The starting design is an antibody Fv set against a gamma-glutamylcyclotransferase, or possibly one domain of it, from the TACK group of archaea.

Target: MSRREHAVLEGFRLEFNKISSQNPREGYANIVRDPESVVEGILYEIEESDLRKLDKFKGYPSHYRRTRVYVKLDNGERVEAITYIAQPEKVKSGLRPSKEYLSHLLRGSDLLSKEYCEKLKRIPTL

Starting design: VH: QVQLQQPGAELVKPGASVKLSCKASGYTFTKQVDHWVKQRPGRGLEWIGRIRSEDGNTKYNEKFKSKATLTVDKPSSTAYMQLSSLTSEDSAVYYCARLESNDSIVYLYWGQGTTLTVSS VL: QAVVTQESALTTSPGETVTLTCRSSTGPVTEGNAANWVQEKPDHLFTGLIGGTSDRLPGVPARFSGSLIGDKAALTITGAQTEDEAIYFCALIFNTGLVFGGGTKLTVL

Computed backbone of the complex, before any changes:
């Protein structure tokens, strides 16, 4: 990976509504359309072989699909990126992330705004 | 279905203020944002601003920041737009448009508009 | 500030398929812009057709569909009818607010 930058995806909200095959009450990360919201994340530049590994980890195409988005960097530049969105049939309301899963996401949040990190910490867990 | 009711017409004098209403009825989703739109002949649609009913948060088109004030009354499901210091340039049709969303869908419902005439 | 551009006019015939497009000056249109399509008929009758790029509002005929085609949002009318003669606006949602296209006058002859 040769690029690691804070990025903002406008018009989406982070949810934990992707089903787990192991625990019927557990939800994994997903983004949903929400015109009033943003998702903060990290933009990576990766090799094609790393993309295939991410696809396998995400269970693409059965669990997630890829989509083209534009993210805004801190300098105002808009950059095309690929992200994953849960397949509709894998989405369920009322799910929560495990404490362990959310902790892993928070450990990777070093570039995110303090405000957004505090928002993440308040997400209810199992 | 959501239905938005607006008064059909308002006649006001230059320099006055007017408060336009938009009453919602019918089915609603969990998130609601009321947008206001100005239409003049040959000028297309101009976005004025929006207000979230959840918390009263507003955003305005810079052009309208000193002209329009948006409020909402949640118990009556009514949004309001006050236009101040009226001139003939404010004569137009004004629409409320409610953006309703949930995790899956985003719908924009329209009122039938209020025709505002600013005349001596 | 974003400028949203639509065809100013299109002509079709009953039974034909027609596609209206919606372009943003700030870059390609994505799902994050939640494109909305609105029909205006005479006497300022506004009816929402499509929200969130592709979701038909309740009661909207199935011949109306929304999509992303290349860098644009698109409204496709499959099997146009004479009552589809109207002005069609797209609205794109940005963090700063809604931006409307100039509208496409669709004539059905």
């Amino acid at each position: 990976m040769s690029r690691r930058e804070h990025a903002v995806l406008e018009g989406f909200r982070l949810e934990f509504n992707k089903i787990s095959s192991q625990n019927p009450r557990e939800g994994y990360a997903n983004i949903v359309r929400d015109p009033e919201s943003v998702v903060e994340g990290i933009l990576y530049e990766i090799e094609e072989s790393d993309l295939r590994k991410l696809d396998k980890f995400k269970g693409y195409p059965s669990h997630y699909r890829r989509t083209r988005v534009y993210v805004k960097l801190d300098n105002g530049e808009r950059v095309e990126a690929i992200t994953y969105i849960a397949q509709p049939e894998k989405v369920k309301s009322g799910l929560r992330p495990s404490k362990e899963y959310l902790s892993h996401l928070l450990r990777g949040s070093d570039l995110l705004s303090k405000e957004y990190c505090e928002k993440l910490k308040r997400i209810p867990t199992l | 279905q959501v239905q938005l009711q607006q008064p059909g017409a308002e006649l006001v004098k230059p320099g006055a203020s007017v408060k336009l209403s938009c009453k919602a009825s019918g089915y609603t989703f969990t998130k609601q944002v009321d947008h206001w739109v100005k239409q003049r002949p040959g000028r297309g649609l101009e976005w004025i601003g929006r207000i979230r009913s959840e918390d009263g948060n507003t955003k305005y088109n810079e052009k309208f920041k000193s002209k329009a004030t948006l409020t909402v009354d949640k118990p009556s499901s009514t949004a309001y737009m006050q236009l101040s210091s009226l001139t003939s340039e404010d004569s137009a049709v004004y629409y409320c448009a409610r953006l309703e969303s949930n995790d899956s869908i985003v719908y924009l419902y329209w009122g039938q508009g209020t025709t505002l005439t600013v005349s001596s | 500030q974003a400028v949203v551009t639509q065809e100013s006019a299109l002509t079709t015939s009953p039974g034909e398929t027609v596609t209206l497009t919606c372009r943003s000056s700030t870059g390609p249109v994505t799902e994050g812009n939640a494109a909305n399509w609105v029909q205006e008929k005479p006497d300022h009758l506004f009816t929402g057709l499509i929200g969130g790029t592709s979701d038909r509002l309740p009661g909207v005929p199935a011949r109306f569909s929304g999509s992303l085609i290349g860098d644009k949002a698109a409204l496709t009318i499959t099997g146009a009818q004479t009552e589809d003669e109207a002005i069609y606006f797209c609205a794109l949602i940005f963090n700063t607010g809604l931006v409307f296209g100039g509208g496409t006058k669709l004539t059905v002859l």

Binder residues carry H: or L: and are numbered sequentially along each chain; target residues have no prefix. The Fv gathers around a target loop, with H:L99, H:V106 and L:I93 against P35, and H:R50 and H:R52 forming salt bridges to E36. Nearby, L:D55 pairs with R33, while CDR-L1 lies along the strand from R65 to Y70. All structures and outcomes here are computed, and none has been tested experimentally.

Following H:K31R in CDR-H1, predicted binding is essentially unchanged. Arginine keeps the lysine's salt bridge to D34 and its like-charge proximity to R13, so the balance appears the same. The starting design remains the baseline.

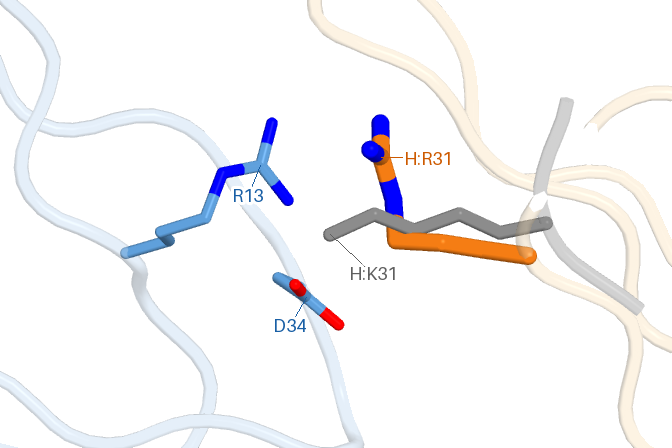
H:K31R beside R13 and D34, with the old side chain gray, the new one orange and target residues blue. Dashes in these pictures mark polar contacts in a single prediction; only those that persist from model to model count as bonds in the text.

For the L:T96R variant, predicted affinity rises. The CDR-L3 threonine has no steady contact, whereas arginine reaches E36, and L:P28 also settles against R68. A long, positive side chain plausibly suits this acidic spot. This design becomes the baseline.

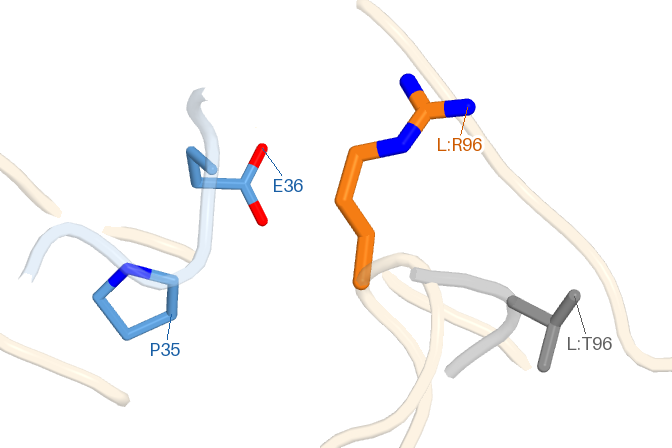
L:T96R near P35 and E36, with the old binder laid onto the new pose.

The design carrying L:N95K, one position earlier, is predicted to bind far more weakly than the baseline. Asparagine grazes E10, but lysine only brushes V38, and the H:V33–E36, H:L99–P35 and L:P28–R68 contacts disappear. Despite the nearby glutamates, the new charge finds no partner and seems to unsettle the fit. The edit is dropped.

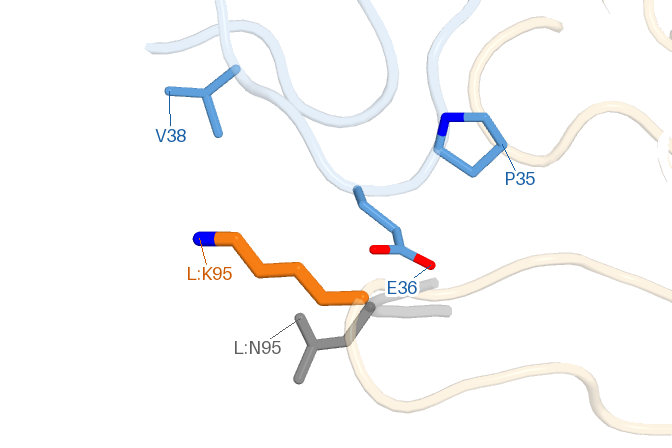
L:N95K near P35, E36 and V38, with the old binder laid onto the new pose.

Modelled binding with H:V106I/L:T30M improves. In CDR-H3, isoleucine keeps the valine's contact with P35 and adds R33. In CDR-L1, methionine covers R68, V69 and Y70 as threonine does, and extends to E80. H:R50 nestles against E36, though L:E31 loses a hydrogen bond to T67. Extra nonpolar reach could help at either site, and both edits enter the baseline.

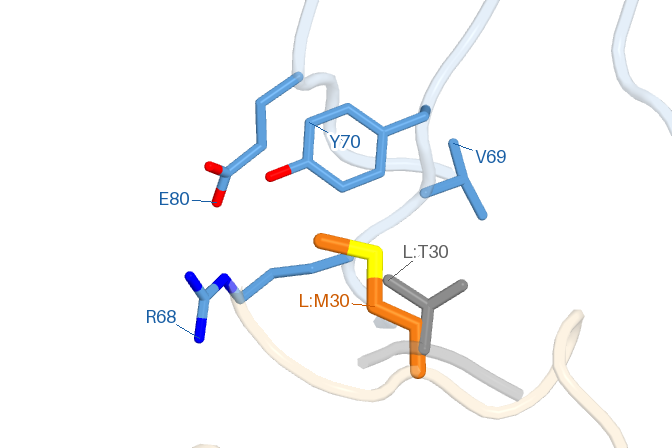
L:T30M against R68, V69, Y70 and E80.

Against that baseline, H:S101I comes out about level in the prediction. The CDR-H3 serine has no lasting contact, while isoleucine touches P35. Meanwhile H:D103 loses both its salt bridge to R13 and its unfavorable proximity to E15. These changes may cancel, and the serine stays.

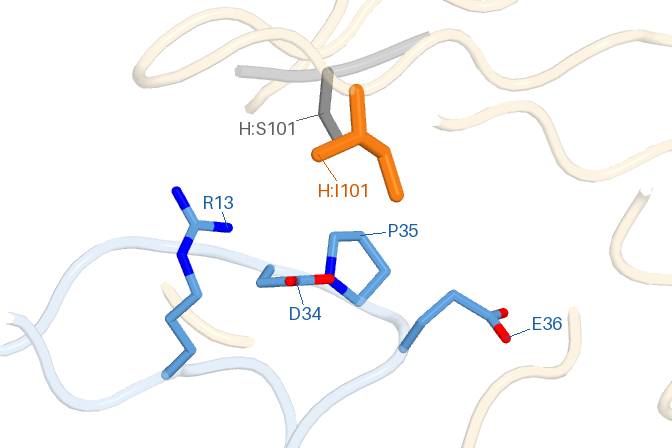
H:S101I with R13, D34, P35 and E36.

Following H:D103N/L:G32L, predicted binding is greatly impaired. In CDR-H3, the neutral asparagine gives up the R13 salt bridge and merely skims V32. In CDR-L1, leucine rests on F12 and V69, where glycine only grazes F12, but elsewhere H:K31 loses D34. Lost charge pairing or a poor fit for the added bulk could be responsible; neither edit is kept.

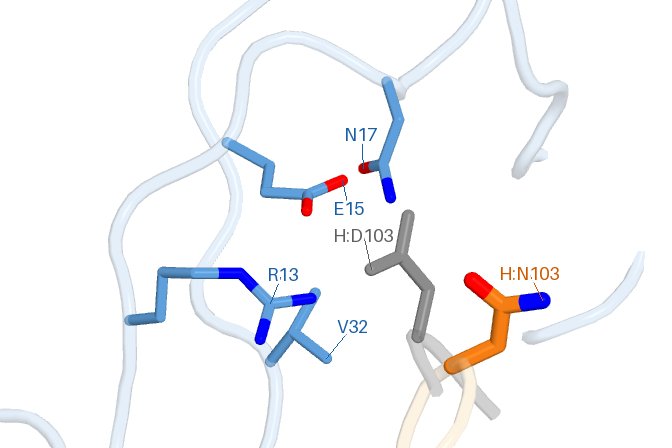
H:D103N with R13, E15, N17 and V32.

For H:L99P/H:D103E/H:I106T, all in CDR-H3, computed affinity falls steeply. Proline and threonine both let go of P35, and threonine hardly reaches R33. Glutamate retains the aspartate's charge but only brushes R13, and H:K31 again loses D34. Stripping the nonpolar cover from P35 is a likely cost, though it cannot be separated from the rest. The baseline stands.

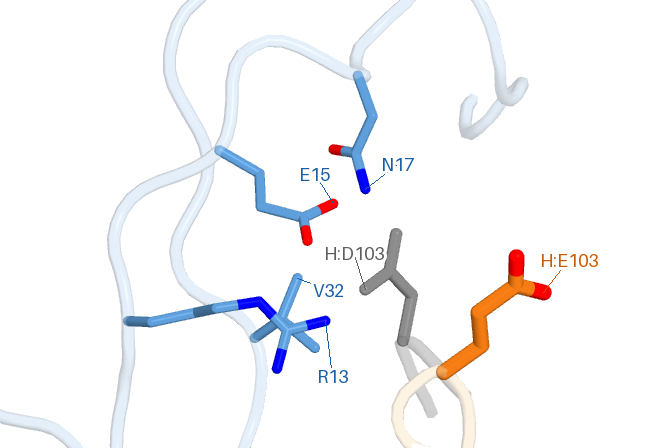
H:D103E with R13, E15, N17 and V32.

With H:L99E alone, the binder is predicted to fall far short of the baseline. No reliable pose emerges, so the new contacts are unknown. Leucine lies against P35, and a carboxylate there would presumably be hard to bury, especially near E36. Leucine is retained.

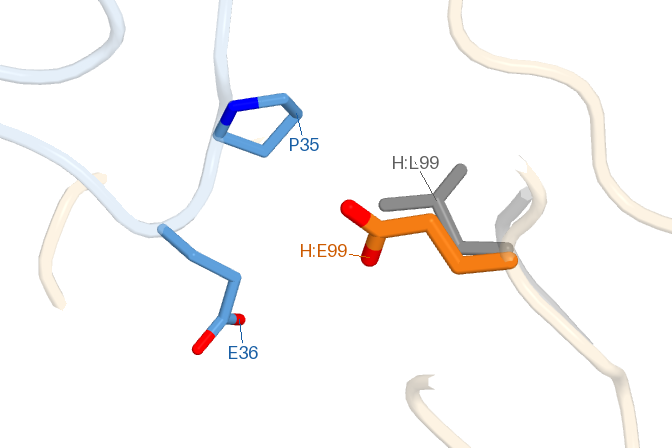
H:L99E near P35 and E36, with the variant laid onto the earlier design's pose.

Predicted binding with H:R52K/H:S104T/L:D55Y drops sharply. In CDR-H2, lysine touches E36 without the arginine's salt bridge. In CDR-L2, tyrosine replaces the aspartate's salt bridge to R33 with a hydrogen bond. The CDR-H3 threonine gains a backbone hydrogen bond to R33, which serine only grazes, but that probably cannot repay the lost ion pairs. None is carried forward.

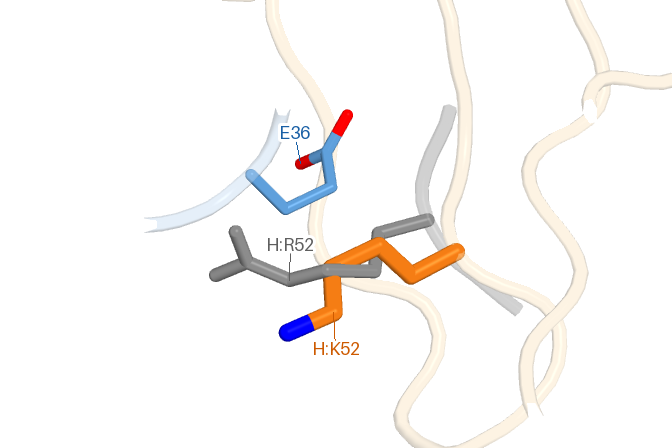
H:R52K beside E36.

Relative to the baseline, H:R50Q/H:S104L is predicted to be much worse. The CDR-H2 glutamine offers E36 a hydrogen bond in place of a salt bridge. Leucine bonds to R33 through its backbone and reaches P88 and V91, yet H:V33 and H:R52 lose their packing against E36, and H:L99 leaves P35. New peripheral contacts seem a poor trade for the central loop, and both edits are discarded.

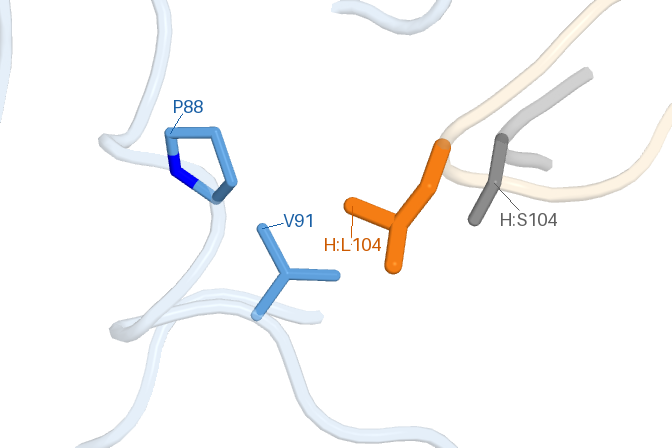
H:S104L with P88 and V91.

Following H:N102L/L:R96W, the modelled complex binds far less well. The CDR-H3 asparagine's light touch on R33 and the arginine's contact with E36 both vanish, and neither hydrophobic replacement finds a steady partner. H:D103 also loses R13. Bulk alone apparently does not replace arginine, though the leucine may share the blame. The baseline is unchanged.

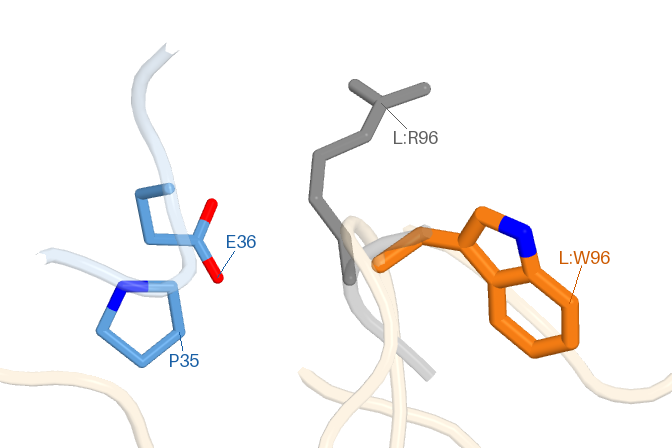
L:R96W near P35 and E36.

For H:D103T/H:I106L/L:G27K, expected affinity falls a long way. Threonine loses the R13 salt bridge, and H:K31 parts from D34, while leucine preserves the contacts with R33 and P35. In CDR-L1, lysine lies against Y70, which glycine scarcely meets, but brings its charge close to R78. Repulsion and lost pairing may both contribute, and the edits are set aside.

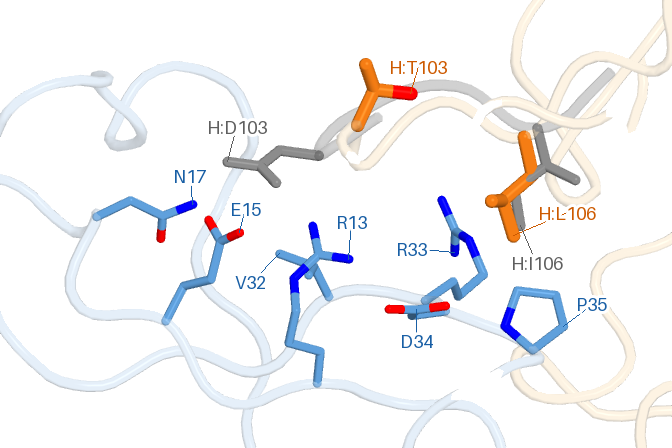
H:I106L and H:D103T with R13, E15, R33 and P35.

The design carrying L:P28K/L:N95I/L:G97A is predicted to outperform the baseline. Where the CDR-L1 proline rests on R68, lysine lies along Y70 and E80, making a backbone hydrogen bond to the former and a salt bridge to the latter, despite R68's like charge. In CDR-L3, isoleucine turns a glancing contact with E10 into packing against E10, E36 and S37; alanine, like glycine, has no steady contact.

L:E31 gains hydrogen bonds to R33 and T67, and L:R96 bonds backbone to backbone with P35. H:K31 loses D34, and the CDR-H2 arginines pack less against E36 while keeping their salt bridges. The light chain's closer fit seems to outweigh these losses, and all three edits join the baseline, with none individually credited.

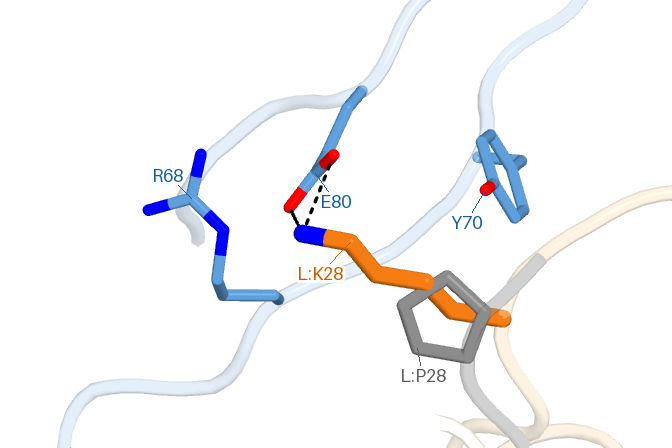
L:P28K with R68, Y70 and E80.

Computed binding with H:L99I/L:M30I drops. Isoleucine still meets P35 at H:99, but at L:30 it keeps only V69 and Y70, giving up R68 and E80. L:K28 also stops packing against Y70. The shorter, branched side chain may lack methionine's reach, although the heavy-chain edit could matter too. Neither is adopted.

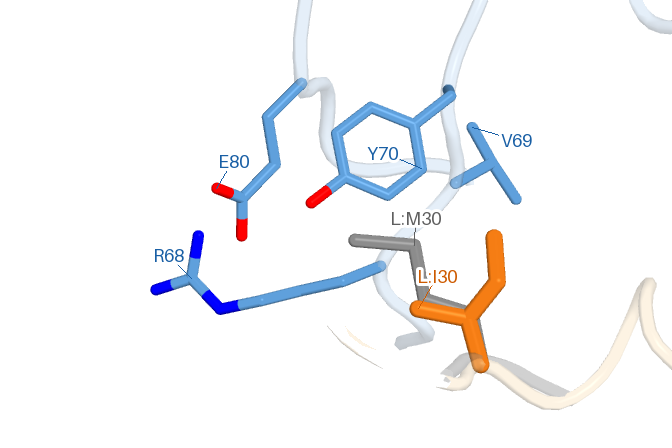
L:M30I with R68, V69, Y70 and E80.

Against the baseline, H:R52K/L:R96Q is far weaker in the prediction. Lysine again touches E36 without a salt bridge. Glutamine also touches E36, but loses the arginine's hydrogen bonds to the backbone of P35 and E36. Although H:D103 pairs with R13 here, the result suggests that this loop's polar contacts matter more. Both arginines stay.

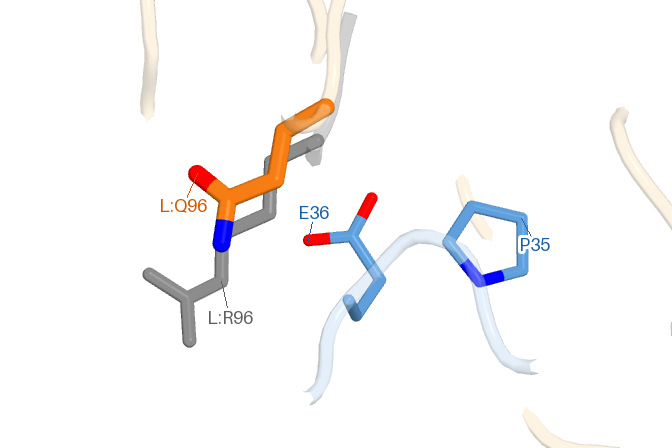
L:R96Q beside P35 and E36.

Following H:L99F/L:G52E/L:I95P, predicted binding is severely impaired. The complex has no dependable pose, so contacts cannot explain the result. Phenylalanine might crowd P35, glutamate might disturb the CDR-L2 glycine's backbone bond to R33, and proline might distort CDR-L3 where isoleucine meets E10, E36 and S37. The baseline holds.

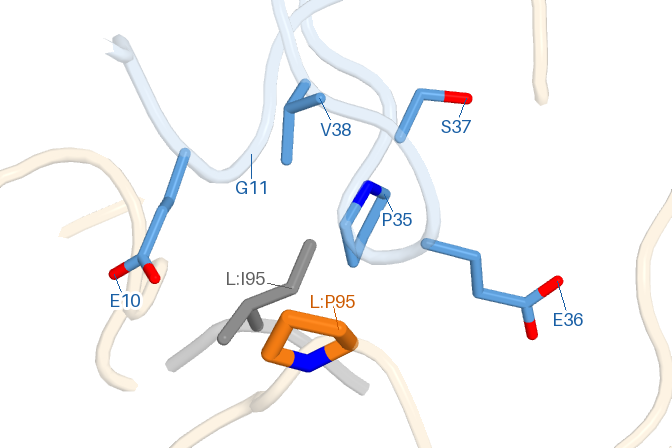
L:I95P with E10, P35, E36, S37 and V38.

The best design overall carries H:V106I/L:P28K/L:T30M/L:N95I/L:T96R/L:G97A. It has a confidently modelled interface and is predicted to bind far better than the start.

Final design: VH: QVQLQQPGAELVKPGASVKLSCKASGYTFTKQVDHWVKQRPGRGLEWIGRIRSEDGNTKYNEKFKSKATLTVDKPSSTAYMQLSSLTSEDSAVYYCARLESNDSIIYLYWGQGTTLTVSS VL: QAVVTQESALTTSPGETVTLTCRSSTGKVMEGNAANWVQEKPDHLFTGLIGGTSDRLPGVPARFSGSLIGDKAALTITGAQTEDEAIYFCALIFIRALVFGGGTKLTVL

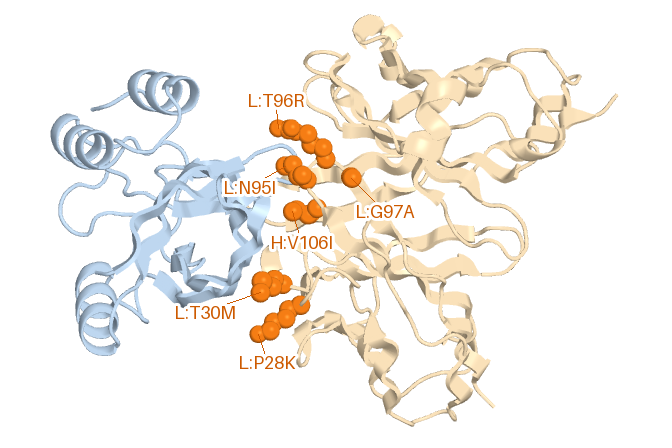
The whole final complex, with the target pale blue, the binder pale orange and side chains that differ from the start as orange spheres.

The predictions favor a binder that encloses the P35–E36 loop. P35 takes aliphatic side chains: leucine at H:99 and isoleucine at H:106 and L:93. E36 is best served by arginines at H:50, H:52 and L:96, with isoleucine alongside at L:95. R33 takes aspartate at L:55 and backbone hydrogen bonds from H:S104, L:E31 and L:G52. Along the R65–Y70 strand and neighboring E80, the favored set is lysine at L:28, a long nonpolar methionine at L:30 and glutamate at L:31 to pair with R65.

The clearest things to avoid are an acid at H:99 and lysine at L:95, each costly on its own. Replacing the arginines around E36 or changing H:D103 also fares poorly, though only tried alongside other edits, and the final interface lacks the H:D103–R13 salt bridge. Added contacts do not reliably improve predicted binding, least of all when the hold on P35 and E36 loosens.